Antibody variants against a Marinomonas phage tail assembly protein

The target is a phage tail assembly protein from Marinomonas, possibly a single domain of it: MSKELLKEKEVALSDGRIVKVRKPKLRDIRIHFSEPNLEERQIAIVGTLAQMTVDELDALDYDDFILLKDTAESFLSSTGAVA

The starting antibody Fv, numbered sequentially along each chain, is: VH: EVQLVQSGAEVKKPGASVKVSCKASGYTFTDYYIYWVRQAPGQGLEWIGEIDPFDDDTNFNEKFKSRATLTVDTSTSTAYLELSSLRSEDTAVYYCARIIFEEYWGQGTLVTVSS VL: DIQMTQSPSSLSASVGDRVTITCKASQNYLNPVAWFQQKPGKAPKGLIRSTSILESGVPSRFSGSGSGTDFTLTISSLQPEDFATYYCQQLNANSITFGQGTKVEIK

This is the structural model for those sequences.
């Protein structure tokens, strides 16, 4: 089903791990609305979508964190696109 | 006025199934997850699972994954929990809830499982 | 899997007392906590969302605080209608976890 193809993407990190990043839902964003710091909020949202603890996030290579963030954002670039 | 109205109490025998309904009103049904939670007599709250009415996506507590089915009917704004292979320890009040942002709970449905 | 551990499991208090209930998550996913009140025979009622935001109609004697893994519900001056069981709850990406509850009783 097309819904299942759009639910998540796999990301290969620089250390060889494969991390699943789930398509953002409003729930995932709304959980973190009370965090006023934009960067902290973004980190928390990525953690939610990748199911990572703060310790796991803090241990990421920064380029790997950016890759996860960009993957999450890629779901929003679907004007006319099929994943 | 957000409301979640559940179906009435059920009495079941071990091995049977039960289907509890939860009719939502006062908001856009497909915008929010419906959560299912139960409470056995004298016990705390136990999460069963959740469903996104937009795309029928579900997540379950592993304890219930093999026996619980969550569905929605968006035309009636109604969510359903079906729990199969009932045991006496499934005797509980079953709640539906909308938890994110503003918290709304159904009134609860008592399911009694007895010989 | 996240576990939420509440302390204490029960307490006895008098009207006017300051009551503090704590909730500890087993792991830190940067998620906020909600707090619920439940009276016998009633559905749970939301008190606090997003760790510190009072739900509509909730008296200001209730407050929530915390971050990371450690969260607190405080009742600044206990009232007769506050004798109930209190639960913390954390929503994460694919599950909900409830604390085991704290029963607040009349001394």
């Amino acid at each position: 089903m097309s819904k299942e193809l759009l639910k998540e993407k796999e990301v290969a990190l620089s250390d060889g791990r494969i991390v699943k990043v789930r398509k953002p839902k409003l729930r995932d964003i709304r959980i973190h609305f009370s965090e006023p710091n934009l960067e902290e909020r973004q980190i928390a949202i990525v953690g939610t979508l990748a199911q990572m603890t703060v310790d796991e996030l803090d241990a990421l290579d920064y380029d790997d964190f950016i890759l996860l963030k960009d993957t999450a954002e890629s779901f929003l670039s679907s004007t006319g696109a099929v994943a | 006025e957000v409301q979640l109205v559940q179906s009435g109490a059920e009495v079941k025998k071990p091995g049977a199934s039960v289907k509890v309904s939860c009719k939502a009103s006062g908001y856009t049904f497909t915008d929010y997850y419906i959560y299912w939670v139960r409470q056995a007599p004298g016990q705390g709250l136990e999460w069963i699972g959740e469903i996104d009415p937009f795309d029928d996506d579900t997540n379950f507590n592993e304890k219930f994954k093999s026996r619980a089915t969550l569905t929605v009917d968006t035309s009636t704004s109604t969510a359903y929990l079906e729990l199969s292979s009932l045991r006496s320890e499934d005797t509980a009040v079953y709640y539906c809830a909308r938890i994110i942002f503003e918290e709304y709970w159904g009134q609860g449905t008592l399911v009694t499982v007895s010989s | 899997d996240i576990q939420m551990t509440q302390s204490p499991s029960s307490l006895s208090a008098s009207v006017g007392d300051r009551v503090t209930i704590t909730c500890k998550a087993s792991q830190n996913y940067l998620n906020p906590v909600a707090w619920f009140q439940q009276k016998p025979g009633k559905a749970p009622k939301g008190l606090i969302r997003s760790t510190s935001i009072l739900e509509s109609g909730v008296p200001s004697r209730f407050s929530g605080s915390g971050s990371g893994t450690d969260f607190t519900l405080t009742i600044s001056s206990l009232q007769p209608e506050d004798f109930a069981t209190y639960y913390c709850q954390q929503l994460n990406a694919n599950s909900i976890t409830f604390g085991q509850g704290t029963k607040v009783e009349i001394k």

All structures and outcomes described here are predictions from computer models, and none has been measured in an experiment.

The first variant combines heavy-chain E50Y with light-chain Y29L. Glu50, in CDR-H2, forms a salt bridge with target Arg27, and Tyr29, in CDR-L1, lies against the target loop of Gln51, Met52 and Thr53. The variant is predicted to bind much worse than the starting design, which remains the running best. No reliable binding pose emerges. Losing either the negative charge or the broad aromatic ring could be responsible.

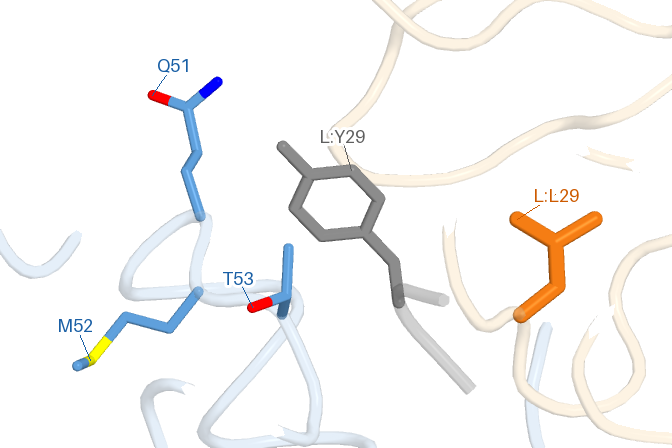
Light-chain Y29L, laid onto the earlier design's pose beside target Gln51, Met52 and Thr53, with the old side chain in gray, the new one in orange and target residues in blue. The close-ups each come from a single predicted structure, whose polar contacts are dashed; the text follows the consensus of the predictions, so the two can differ.

Light-chain Y29H, made alone, puts a smaller ring where tyrosine covers that target loop. Predicted binding is worse, and the swap is dropped. The model again finds no dependable pose, suggesting that the smaller, more polar histidine cannot supply the packing surface of tyrosine.

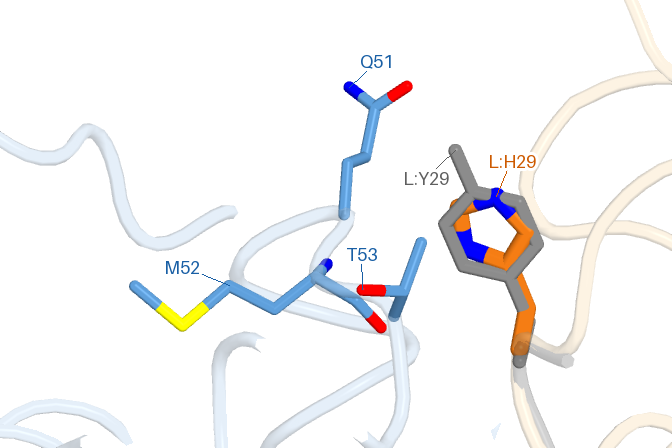
Light-chain Y29H beside target Gln51, Met52 and Thr53.

Heavy-chain D57E is paired with light-chain N31Y. Asp57, in CDR-H2, forms a salt bridge with target Lys7, while Asn31, in CDR-L1, only grazes target Ile31, His32 and Thr48. Predicted binding is essentially unchanged, so neither swap is kept. Glu57 pairs with target Lys25 instead, and Tyr31 rests on target His32 and Thr48. Hydrogen bonds from heavy-chain Tyr32 to target Arg30 and from light-chain Asn94 to target Gln51 disappear, which may offset the added packing.

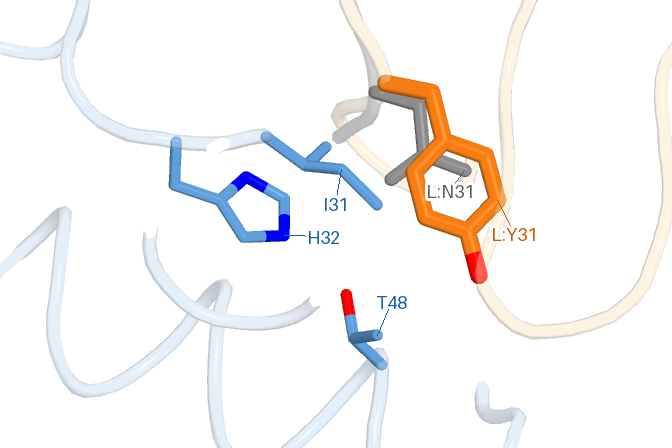
Light-chain N31Y with target Ile31, His32 and Thr48.

Light-chain Y29I and N31L place aliphatic side chains at both the tyrosine on the target's Gln51 to Thr53 loop and the asparagine near target His32. This variant is predicted to bind much worse and is discarded. It has no trustworthy pose. Removal of Tyr29 is the likelier cause, given the result with histidine, although Leu31 may contribute.

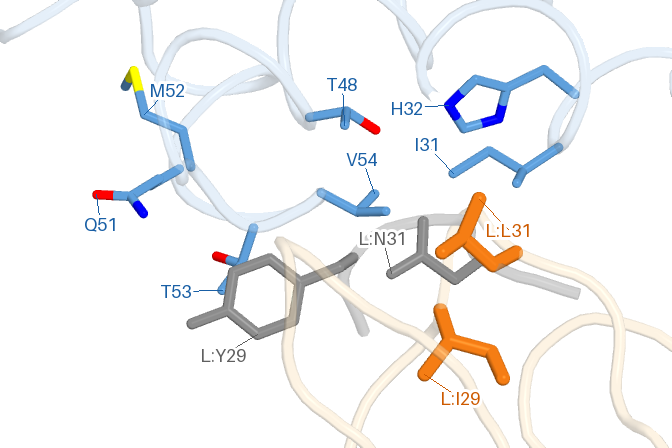
Light-chain Y29I and N31L with target Ile31, His32, Thr48 and Gln51 through Val54.

Heavy-chain D56E accompanies light-chain N31V. Asp56, in CDR-H2, has no stable contact with the target, and Asn31 has only its light contacts around target His32. The pair is predicted to bind better and becomes the running best. Glu56 still makes no lasting contact and Val31 just brushes target His32, but the backbone of neighboring light-chain Leu30 gains a hydrogen bond to that histidine. Heavy-chain Tyr32 loses its hydrogen bond and packing with target Arg30, and heavy-chain Ile100 its packing on target Arg27. Valine may favor a useful CDR-L1 shape, though the two swaps cannot be credited separately.

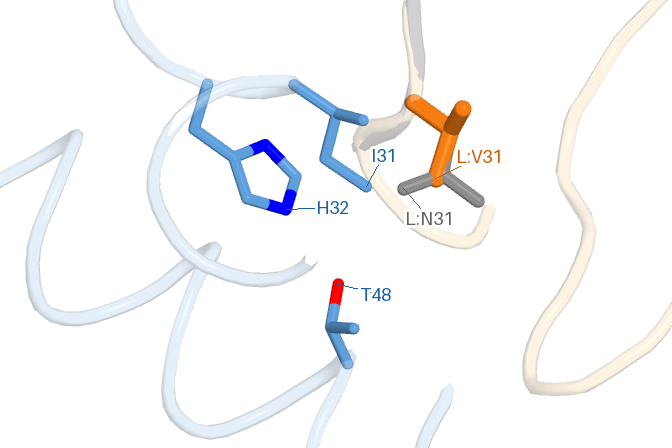
Light-chain N31V with target Ile31, His32 and Thr48.

The next variant carries heavy-chain Y32F and light-chain L30V. Tyr32, in CDR-H1, now only skims target Arg30. Leu30, in CDR-L1, sits against target Ala44 and Val54 while its backbone bonds to target His32. Predicted binding is far worse than for the running best, and both swaps are rejected. No pose can be assigned with confidence. Since Tyr32 has little contact to lose, a plausible explanation is that the shorter valine fails to reach the hydrophobic patch that leucine covers.

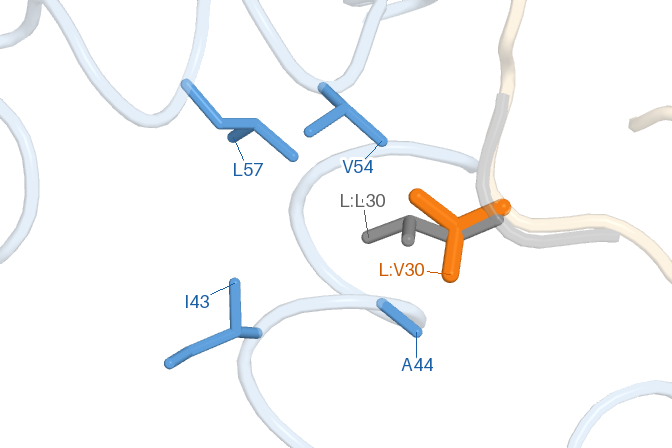
Light-chain L30V with target Ile43, Ala44, Val54 and Leu57.

Heavy-chain T28D alters a CDR-H1 residue with no consistent target contact, and light-chain Y29V replaces the ring lying on target Gln51, Met52 and Thr53. Together they are predicted to bind much worse and are not retained. The pose is again uncertain. Valine offers even less surface than the other replacements for Tyr29, so it is the more likely cause.

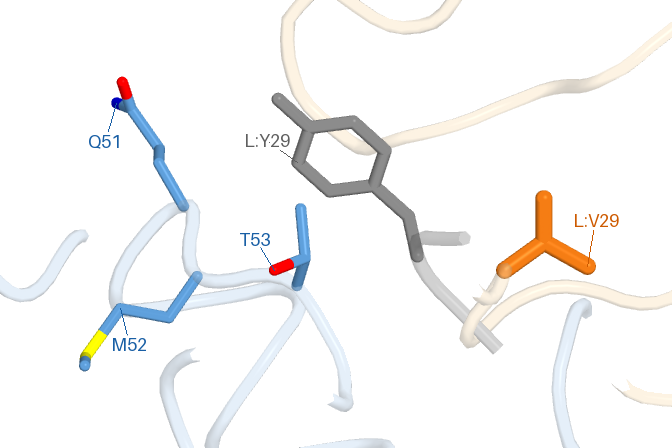
Light-chain Y29V beside target Gln51, Met52 and Thr53.

Light-chain P32F replaces a CDR-L1 proline that makes only slight contact with target Ile31. The variant is predicted to bind far worse, so proline stays. The model cannot settle on a pose. Proline may hold the loop in shape, or there may be no room for a phenyl ring against the target helix.

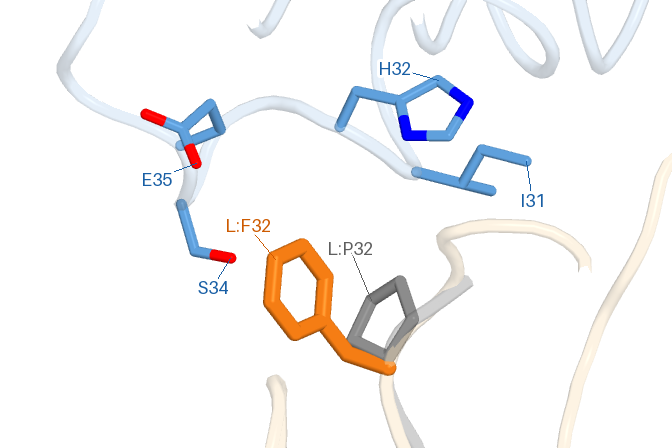
Light-chain P32F with target Ile31, His32, Ser34 and Glu35.

Light-chain A93G removes a CDR-L3 methyl group that, in the running best, rests against target Gln51. Predicted binding is better, and the swap is carried forward. Gly93 only lightly touches target Arg22, Arg27, Asp28, Thr48 and Gln51, while heavy-chain Ile100 regains its packing on Arg27. The gain probably reflects extra room or backbone freedom that lets the surrounding loops settle against the target.

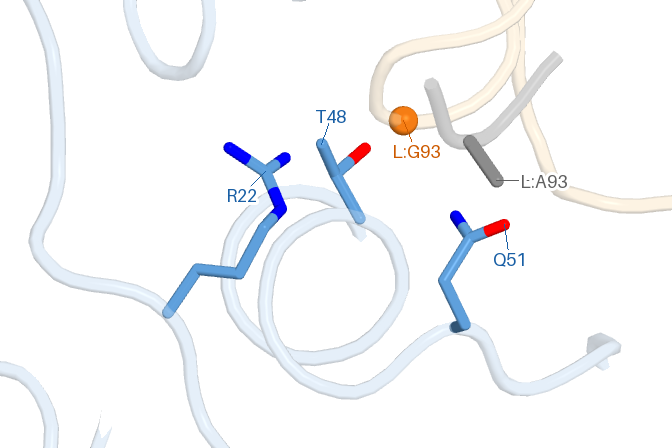
Light-chain A93G with target Arg22, Thr48 and Gln51.

Heavy-chain Y35S is combined with light-chain N94E. Tyr35, in CDR-H1, hydrogen-bonds to target Arg27. Asn94, in CDR-L3, now hydrogen-bonds to target Arg22 and Arg27 and packs against Arg22. This variant is predicted to bind better and takes over as the running best. Ser35 has no stable target contact, whereas Glu94 keeps the packing and forms a salt bridge with Arg22, which lies on a target strand. Charge pairing is an attractive explanation, but the smaller residue at heavy-chain position 35 may also matter.

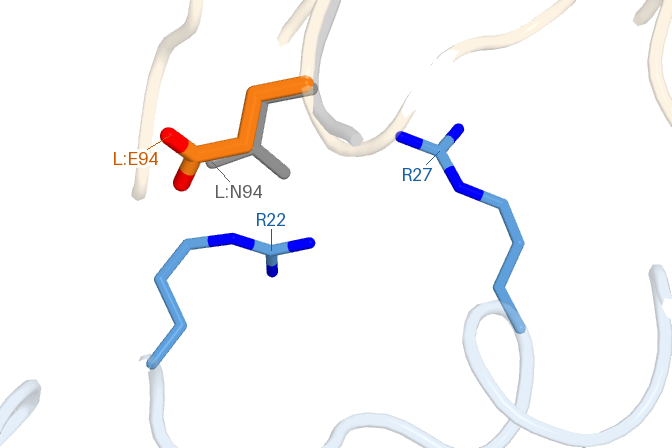
Light-chain N94E with target Arg22 and Arg27.

Heavy-chain Y33R and F101L replace two aromatic residues. Tyr33, in CDR-H1, hydrogen-bonds to target Lys25 and lies against Lys25 and Arg27, and Phe101, in CDR-H3, covers target Arg27, Arg30 and Ile31. The result is worse predicted binding, and neither swap is kept. Arg33 brings a positive charge close to Lys25 and Arg27, and Leu101 retains Arg30 and Ile31 but loses Arg27. Light-chain Leu91 gains packing on target Ile31, while light-chain Asn92 loses a hydrogen bond to target Gln51. Both repulsion and reduced aromatic packing could contribute.

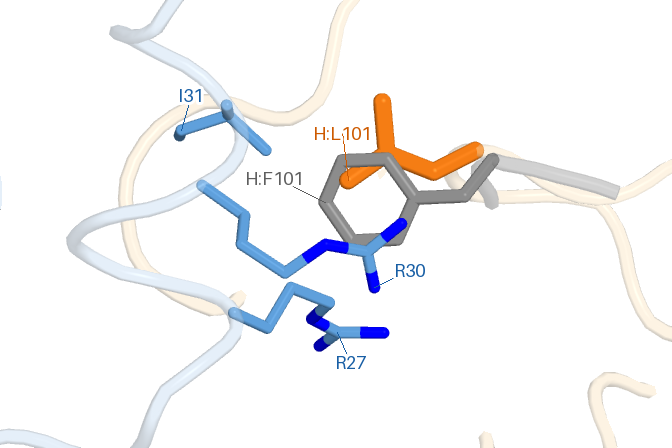
Heavy-chain F101L with target Arg27, Arg30 and Ile31.

Light-chain L30I and L91V exchange two leucines for beta-branched residues. Leu30 contacts target His32, Ala44 and Val54, and Leu91, in CDR-L3, leans on target Arg27. The variant is predicted to bind much worse and is set aside. Ile30 preserves the leucine's contacts, but Val91 has no lasting contact with the target, and the bond from light-chain Asn92 to target Gln51 is lost. This points toward the shortened side chain at position 91, without clearing isoleucine.

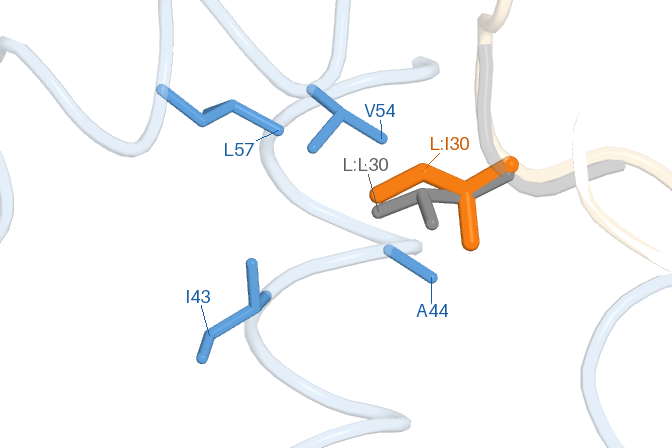
Light-chain L30I with target Ile43, Ala44, Val54 and Leu57.

Light-chain Y29I and L30F change adjacent residues, the tyrosine on the target's Gln51 to Thr53 loop and the leucine on target Ala44 and Val54. Predicted binding is far worse, leaving the running best in place. No credible pose is found. As with the earlier Y29I variant, the missing tyrosine may be explanation enough, so little can be concluded about Phe30.

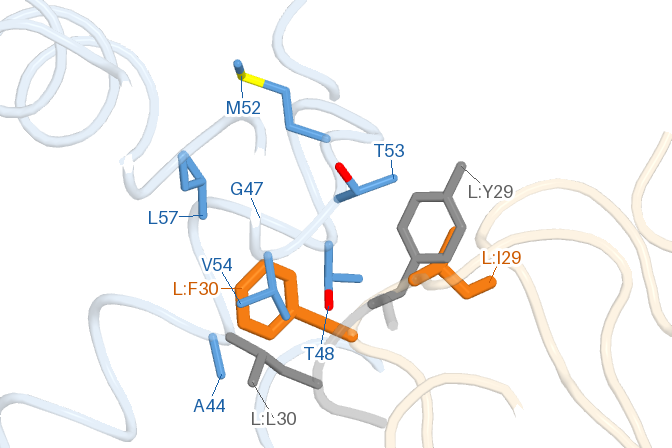
Light-chain Y29I and L30F with target Ala44, Gly47, Thr48, Met52, Thr53, Val54 and Leu57.

Heavy-chain E50Q and F101Y affect the salt bridge to target Arg27 and the ring spanning target Arg27, Arg30 and Ile31. The pair is predicted to bind much worse and is dropped. Gln50 keeps only a hydrogen bond to Arg27, Tyr101 packs on Arg30 alone, and light-chain Asn92 loses its bond to target Gln51. These modest chemical changes both loosen the hold on Arg27, which likely needs a charged partner as well as nonpolar cover.

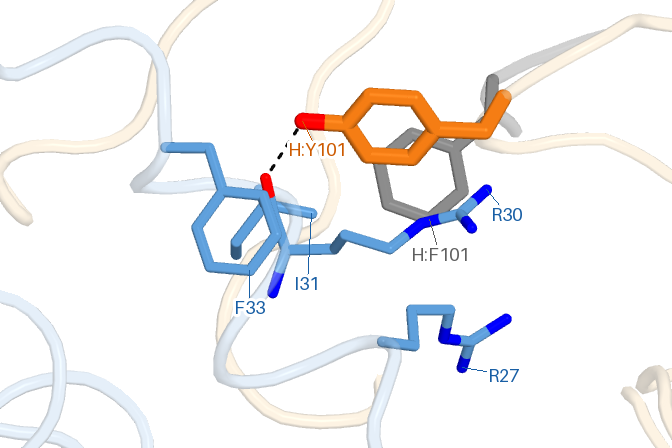
Heavy-chain F101Y with target Arg27, Arg30, Ile31 and Phe33.

Light-chain G93P and E94N replace the glycine that skims the target near Thr48 and Gln51 and the glutamate paired with target Arg22. This variant is predicted to bind worse and is not adopted. Pro93 packs against Gln51 and makes a backbone hydrogen bond to Arg22, and Asn94 hydrogen-bonds to both. However, the salt bridge is gone, as is the bond from light-chain Asn92 to Gln51. The new contacts apparently fail to compensate for the lost charge, the stiffer backbone, or both.

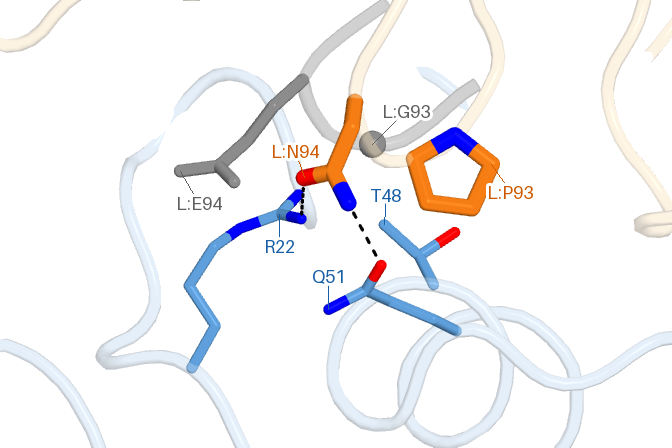
Light-chain G93P and E94N with target Arg22, Thr48 and Gln51.

Light-chain Y29N and V31T introduce polar residues in place of the tyrosine on target Gln51, Met52 and Thr53 and the valine grazing target His32 and Thr48. Binding is predicted to be much worse, and both are rejected. Asn29 scarcely reaches Met52 and Thr53, and Thr31 only brushes His32. Light-chain Leu30 and Leu91 gain packing on target Ile43 and Ile31, respectively, while light-chain Asn92 loses its bond to Gln51. The uncovered target loop is the probable main cost.

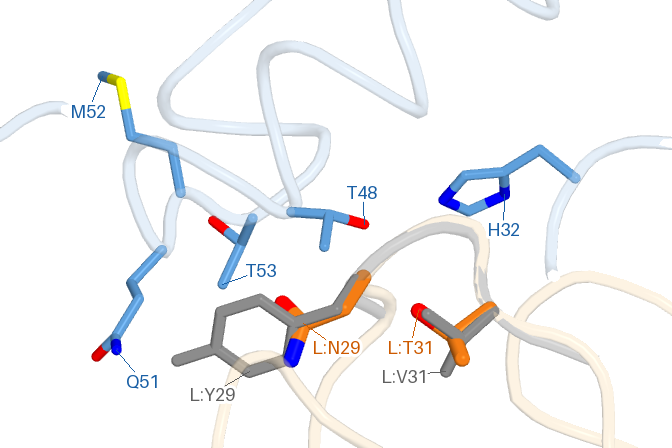
Light-chain Y29N and V31T with target His32, Thr48, Gln51, Met52 and Thr53.

Light-chain V31H and E94Y put rings in place of the valine near target His32 and Thr48 and the glutamate paired with target Arg22. The variant is predicted to bind far worse and is discarded. His31 packs on target Ile31 and hydrogen-bonds to Thr48, Tyr94 lies against target Arg22 and Gln51, and the light-chain Gly93 backbone bonds to Arg22. The salt bridge is lost, along with the hydrogen bonds from light-chain Leu30 to His32 and Asn92 to Gln51. These losses seem to outweigh the added contacts.

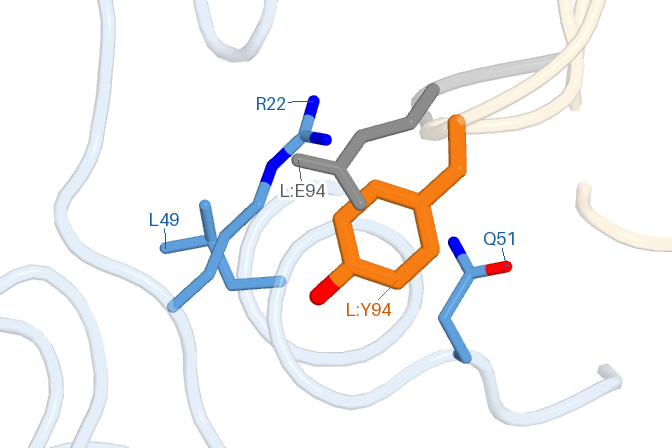
Light-chain E94Y with target Arg22, Leu49 and Gln51.

Light-chain L30W enlarges the residue that packs on target Ala44 and Val54 and bonds through its backbone to target His32. Predicted binding is worse, so leucine is retained. Trp30 keeps the packing and extends it to target Glu40, and light-chain Leu91 gains contact with target Ile31, but the bond to His32 disappears. The bulky indole may displace the CDR-L1 backbone.

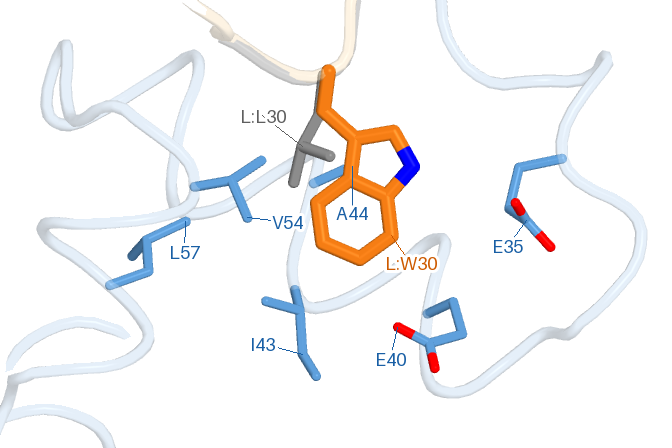
Light-chain L30W with target Glu35, Glu40, Ile43, Ala44, Val54 and Leu57.

The best design overall carries heavy-chain Y35S and D56E with light-chain N31V, A93G and N94E. It is predicted to bind much better than the starting design, and its interface is modelled with confidence. Its sequence is: VH: EVQLVQSGAEVKKPGASVKVSCKASGYTFTDYYISWVRQAPGQGLEWIGEIDPFDEDTNFNEKFKSRATLTVDTSTSTAYLELSSLRSEDTAVYYCARIIFEEYWGQGTLVTVSS VL: DIQMTQSPSSLSASVGDRVTITCKASQNYLVPVAWFQQKPGKAPKGLIRSTSILESGVPSRFSGSGSGTDFTLTISSLQPEDFATYYCQQLNGESITFGQGTKVEIK

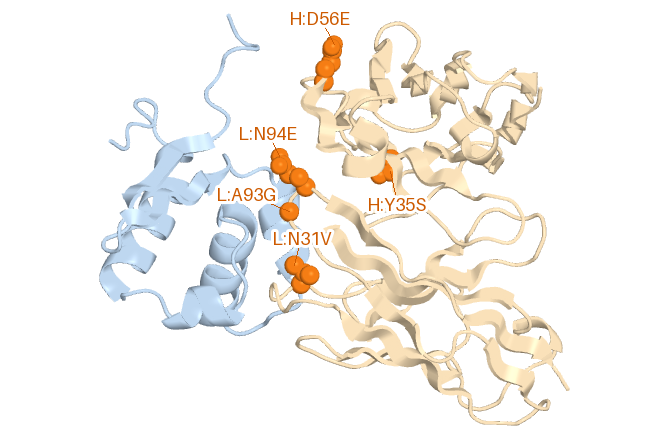
The whole final complex, with the target in pale blue, the binder in pale orange and the side chains that differ from the start as orange spheres.

The predictions favor a binder that meets this target's basic residues with acids and nonpolar cover. Heavy-chain Glu50 pairs with target Arg27, which is also covered by heavy-chain Tyr33, Ile100 and Phe101 and light-chain Leu91. Light-chain Glu94 pairs with target Arg22, and heavy-chain Asp52, Asp55 and Asp57 surround target Lys25. Variants that remove the charge at heavy-chain 50 or light-chain 94, or add a positive one at heavy-chain 33, are all predicted to bind worse, although each includes a second swap.

Elsewhere the models favor a close fit by the light chain, with tyrosine at position 29 on the target's Gln51 to Thr53 loop, leucine at 30 on target Ala44 and Val54, proline at 32 and glycine at 93. Valine at 31 accompanies a gain but is never tested alone. The predictions argue against replacing light-chain Tyr29 with smaller residues, shortening the light-chain leucines, or adding bulk at light-chain 30 or 32. They favor preserving the hydrogen bonds from the light-chain Leu30 backbone to target His32 and from light-chain Asn92 to target Gln51, since new contacts made at their expense bring no predicted gain.